Tuning a minibinder against a bacterial hemerythrin-like protein

The target is a bacterial hemerythrin-like domain-containing protein. Its binding site runs along several helices and an adjoining loop, mixing charged side chains with patches of nonpolar surface.

The target sequence, which may be one domain of the full protein: MEPNEEISQALDEARQRRKTLHDAIVHLEKSISSPAAGRIPDWTASVLKEMTEVRDAFGQHVMVTEKPDGLYDEILERAPRLETNVRRLREEHPEIVQRIDDTITRLEQVEIGEDTWPLEEARDDLQRFMGSVIRHRQRGADLVWEAYNVDIGGIE

The starting design, a 78-residue minibinder: NDEGLLDPKEKKWHERQYKETKEILAAARERLKELEEEQEPESEQVEDQKETVSLAYHKVQFLKEELEQNEKLERARQ

The binder's first helix lies near target P35, A36 and R123, while its second runs from target R15 and W145 past H22 toward S33. Each step makes one or more substitutions in the running best and is compared with it. All structures and outcomes here are computed, not measured.

Binder E51, in the second helix, forms salt bridges with target R18 and R137 and rests against H22. Does E51->D damage binding? It doesn't: predicted binding improves, and this variant becomes the running best. The shorter aspartate keeps target R18 and H22 but lets go of R137, which now hydrogen-bonds to binder T52. Binder S54 also gains a hydrogen bond to target H22, so the benefit may come from letting neighbouring residues settle against the target.

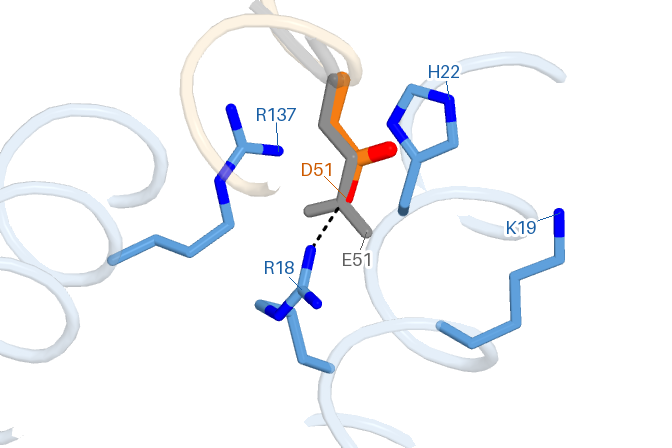
E51->D, with the old side chain in gray, the new one in orange and target R18, K19, H22 and R137 in blue. Dashes in these pictures mark polar contacts in a single prediction; a bond that most other predictions lack is treated as absent in the text.

Early in the same helix, binder E44 pairs with target R15 and R18 and touches A141 and V144. Does E44->D make the binder stick better? No, modelled binding stays roughly where it was, and E44 is kept. Aspartate retains the salt bridge to target R15 and the contact with V144, while binder R31 picks up target D142. Together these may make up for its shorter reach.

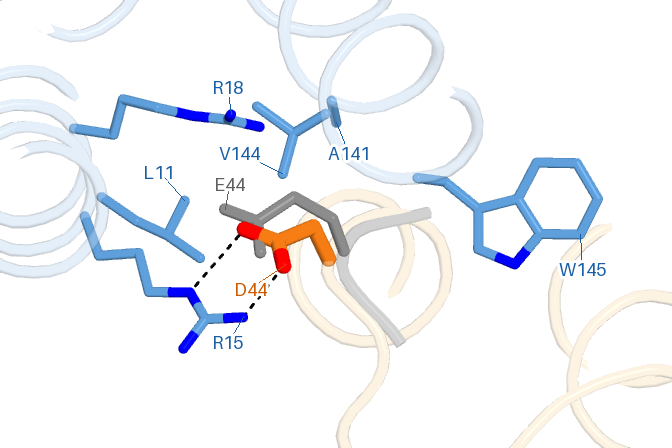
E44->D beside target R15, R18, A141 and V144.

What does E44->Q, which removes the charge facing target R15 and R18, do to affinity? Predicted affinity decreases, so glutamate stays. Glutamine lies against target R18, A141 and V144 but cannot form a salt bridge, and binder T52 loses its hydrogen bond to target R137. Since glutamine is about the size of glutamate, leaving target R15 without its acidic partner is a likely cause.

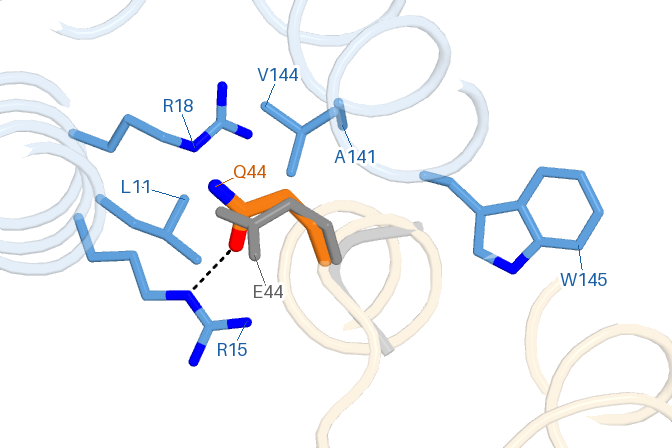
E44->Q with target R15, R18, A141 and V144.

Farther along the second helix, binder K59 makes a salt bridge with target E29. How does K59->H alter recognition of the target? Computed recognition is essentially unchanged, and K59 remains. Histidine hydrogen-bonds to target E29, S33 and Q127, while binder F62 trades contact with target S33 and S34 for V26. This looks like an even exchange of an ion pair for hydrogen bonds.

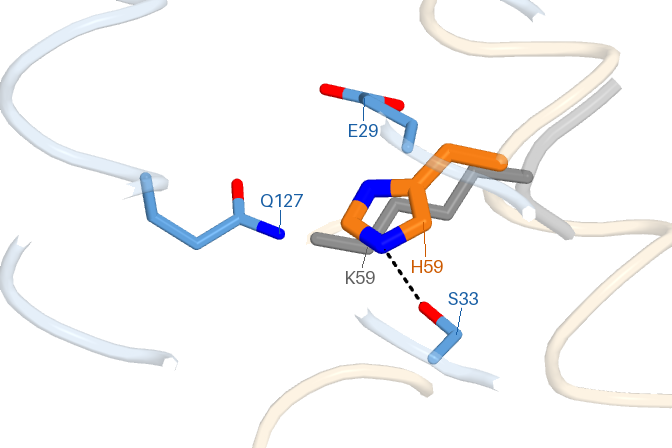
K59->H near target E29, S33 and Q127.

Binder L5, in the opening loop, only grazes target P35. What would you anticipate from L5->F? The prediction is essentially no change, and the substitution is set aside. Phenylalanine finds no lasting contact with the target, so its larger nonpolar surface presumably has nothing to bury itself against.

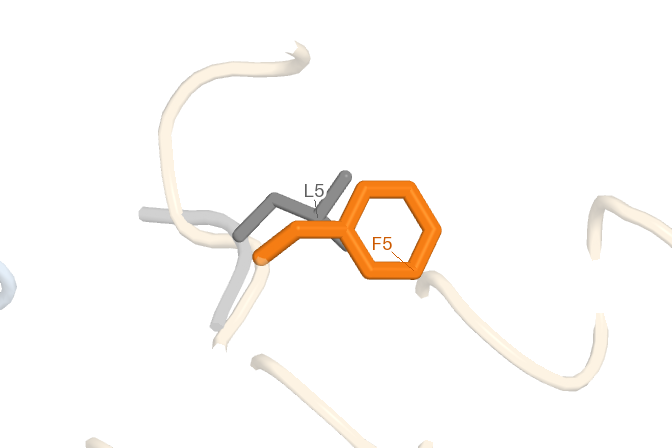
L5->F, with no target residue close enough to draw.

In the first helix, binder W13 lies against target S33 and R123. If the W13->N variant were built, would it beat the running best? Probably not: it is predicted to fall far short, and W13 stays. The variant cannot be placed reliably on the target, so there are no new contacts to read. A small polar amide plausibly cannot replace the broad face that tryptophan lays against an arginine.

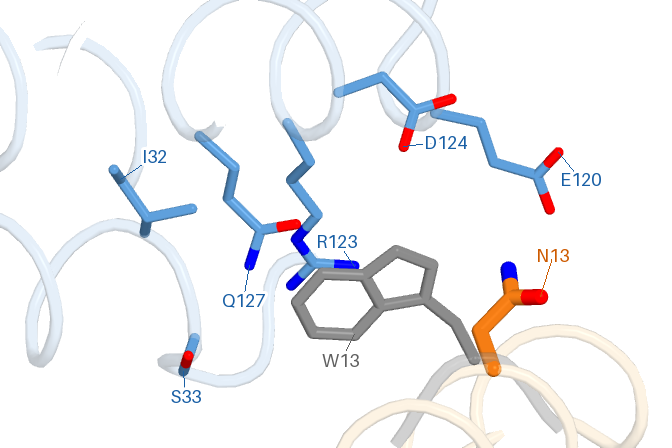
W13->N laid onto the earlier design's pose, with target S33, E120, R123 and D124.

Binder E10, a turn away, touches target P35 and A36, hydrogen-bonds to the backbone of A36 and A37, and forms a salt bridge with R123. Does E10->Y harm binding? It does: predicted binding suffers badly, and the variant is dropped. No trustworthy bound arrangement emerges. A carboxylate can accept hydrogen bonds from backbone amides while pairing with an arginine, a double role that bulky, neutral tyrosine is unlikely to fill.

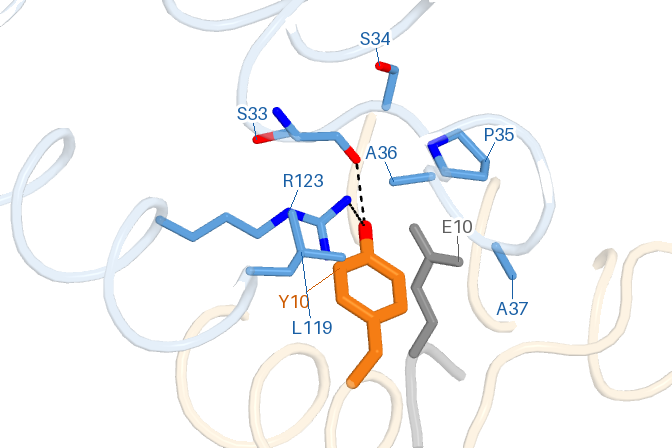
E10->Y beside target P35, A36, A37 and R123.

Back in the opening loop, binder E3 brushes target P35 and R39, and binder L5 skims the same proline. Does E3->R/L5->M give a tighter hold? No, computed binding is about the same, and neither substitution is carried forward. Neither new side chain settles on the target. That even a charge reversal matters so little suggests these positions lie outside the working interface.

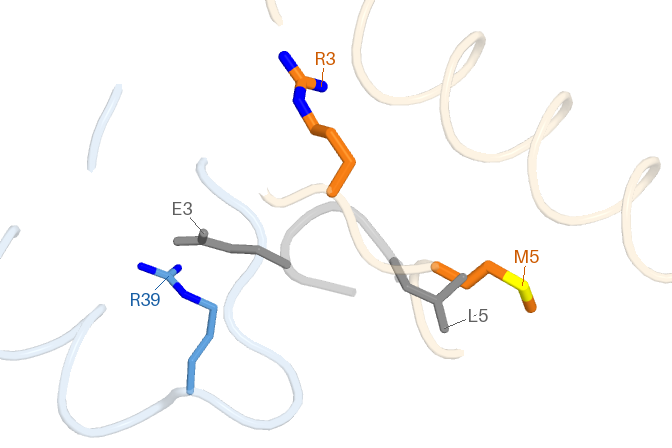
E3->R/L5->M with target R39.

Binder T52, in the second helix, hydrogen-bonds to target R137. What is the effect of T52->I on affinity? None is discernible in the prediction, so threonine stays. Isoleucine gives up the hydrogen bond and leans on target I134 instead. With both polar and nonpolar partners within reach, one contact seems to compensate for the other.

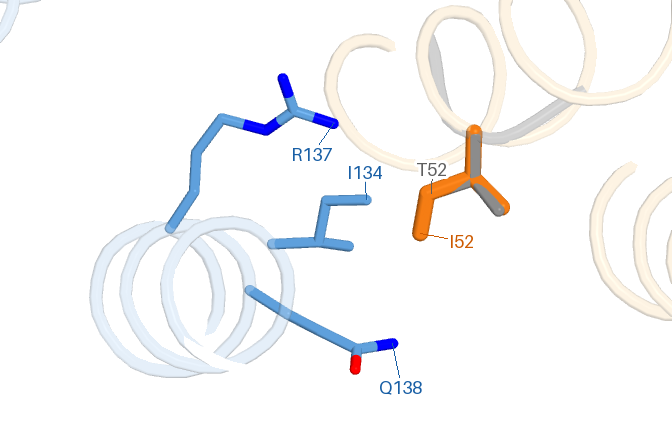
T52->I near target I134, R137 and Q138.

How does W13->H, which puts a smaller ring where tryptophan meets target S33 and R123, affect recognition? Modelled recognition worsens sharply, and tryptophan is retained. Histidine still touches target R123 and hydrogen-bonds to D124, but contacts fall away elsewhere, including binder E10 with target P35 and binder F62 with target K30. An aromatic ring alone appears insufficient, and the larger indole may help seat both helices.

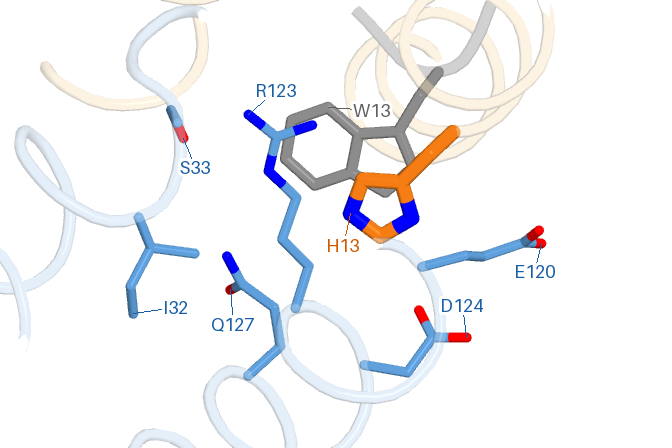
W13->H with target S33, E120, R123 and D124.

Binder E10 links the target's loop backbone to target R123. If you tried E10->H, what would you expect? A steep decline is predicted, and E10 stays. Histidine touches target A37 and L119 but makes neither the backbone hydrogen bonds nor the salt bridge. Simply occupying this spot seems a poor replacement for those polar interactions.

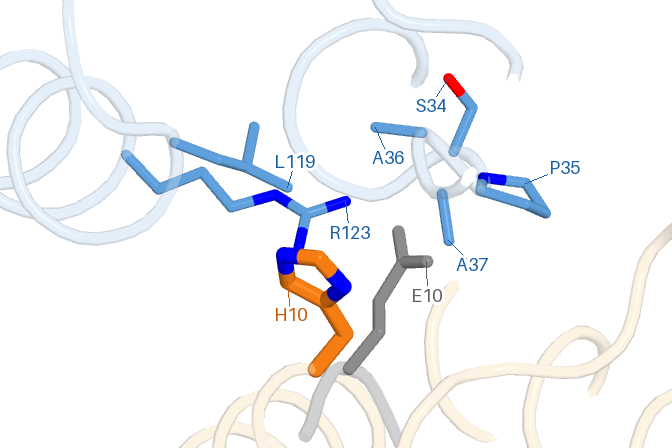
E10->H beside target P35, A36, A37, L119 and R123.

Would W13->V, which swaps the ring against target S33 and R123 for a branched nonpolar side chain, outdo the running best? Probably not: its computed binding is far worse, and it is discarded. The modelling gives no dependable placement on the target. Taken with asparagine and histidine, valine suggests that this position needs tryptophan's size and flat shape, beyond mere hydrophobicity.

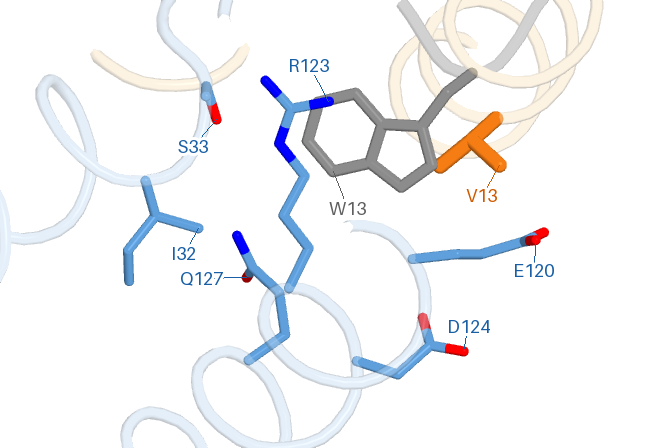
W13->V near target S33, E120, R123 and D124.

In the second helix, binder Q45 hydrogen-bonds to target D142 and touches W145, while binder D51 pairs with target R18 and touches H22. Does Q45->R/D51->M damage binding? It doesn't: predicted binding improves, and both substitutions enter the running best. Arginine forms a salt bridge with target D142 and stays against W145. Methionine gives up the ion pair but lies along target R18, K19, H22 and R137, where the long stems of arginine and lysine offer nonpolar surface. Either change could explain the gain, and this step cannot separate them.

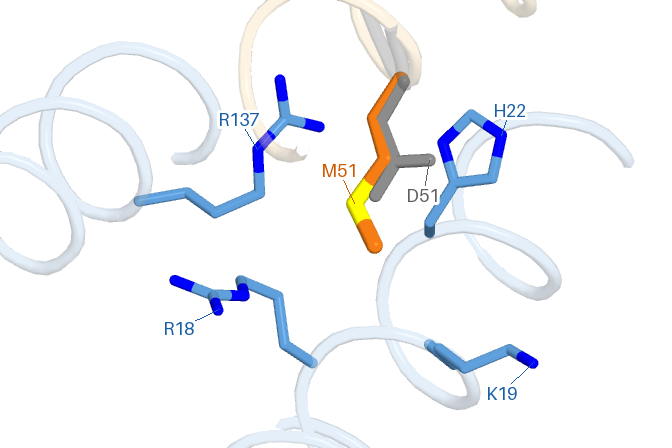
D51->M among target R18, K19, H22 and R137.

Toward the far end of the second helix, binder E66 rests on target P35. How does E66->A change recognition? Modelled recognition improves, and A66 joins the running best. Alanine itself makes only glancing contact with target S33. Meanwhile binder W13 leaves target S33, meets E120 and hydrogen-bonds to D124, and binder E10 gains contact with target L119. Trimming a long, charged side chain beside the target loop may let the first helix sit better, though the link is indirect.

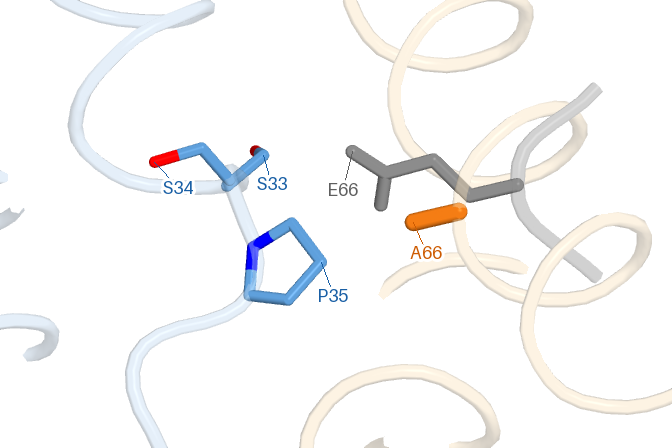
E66->A beside target S33, S34 and P35.

Binder E44 now pairs with target R15 and touches A141 and V144. What outcome would you anticipate for E44->P? Essentially no change in predicted binding, so E44 is kept. Proline nestles against target A141, V144 and W145, and binder E47 takes over the salt bridge to target R15. That handover may be why proline is tolerated where the equally neutral glutamine is not. Proline also tends to be least disruptive near the start of a helix.

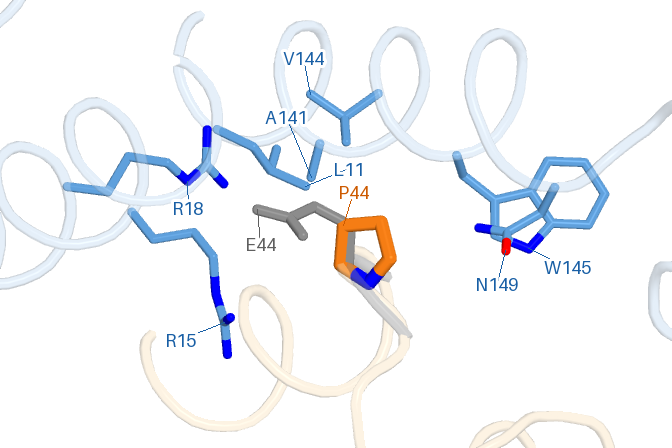
E44->P with target R15, A141, V144 and W145.

Binder M51 stretches across target R18, K19, H22 and R137. Does M51->L make the binder stick better? No, computed binding holds about level, and methionine stays. Leucine misses target K19 but keeps the other partners, which suggests that a nonpolar side chain of about this size is enough.

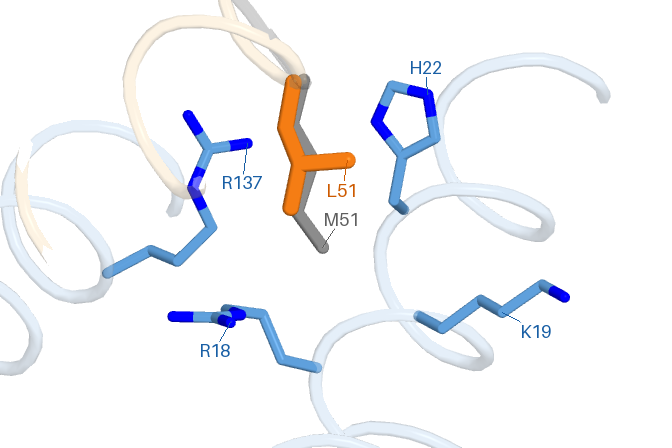
M51->L among target R18, K19, H22 and R137.

Binder R45 pairs with target D142 and lies against W145. Would an R45->K variant beat the running best? Probably not: they are predicted to be even, and R45 remains. Lysine keeps the contact with target W145 but loses the salt bridge. That bridge therefore seems dispensable, although a positive charge near target D142 could still help.

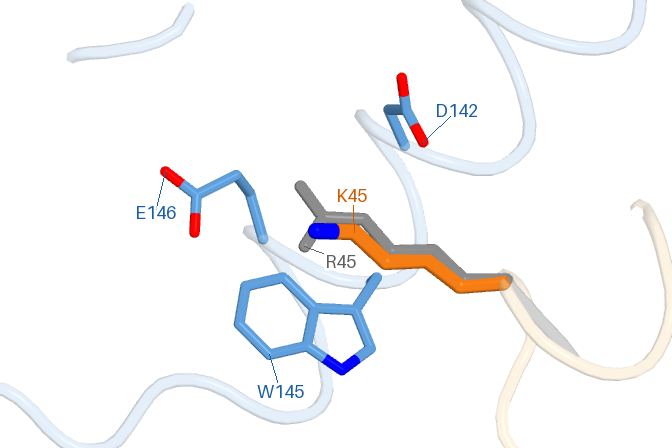
R45->K near target D142, W145 and E146.

The best design overall carries Q45->R/E51->M/E66->A relative to the start. It is predicted to bind far better than the starting design, and its interface is modelled with confidence.

Its sequence: NDEGLLDPKEKKWHERQYKETKEILAAARERLKELEEEQEPESERVEDQKMTVSLAYHKVQFLKEALEQNEKLERARQ

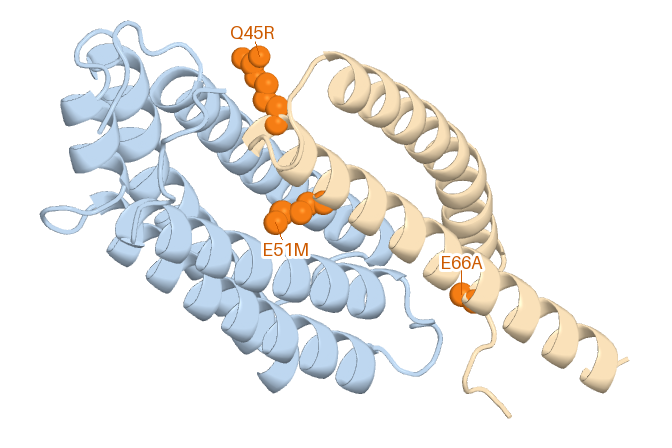
The whole final complex, with the target in pale blue, the binder in pale orange and the side chains that differ from the start as orange spheres.

Above all, the predictions favor keeping two anchors on the binder's first helix. Glutamate at position 10 joins the backbone of target A36 and A37 to R123, and tryptophan at position 13 covers that same arginine and hydrogen-bonds to target D124. Every replacement tried at either position brings a large predicted loss.

On the binder's second helix, they favor an acidic partner for target R15, supplied from position 44 or apparently from E47. They also favor arginine or lysine at 45 against target W145, together with methionine or leucine at 51 beside target H22, and a small alanine at 66 near the target loop. Binder L55 and F62 provide nonpolar contact around target V26, though no step tests them. Binder positions 52 and 59 tolerate the alternatives tried, and substitutions at 3 and 5 offer no predicted gain. The things to avoid are shrinking binder W13, removing the carboxylate of binder E10, and leaving target R15 without a nearby acid.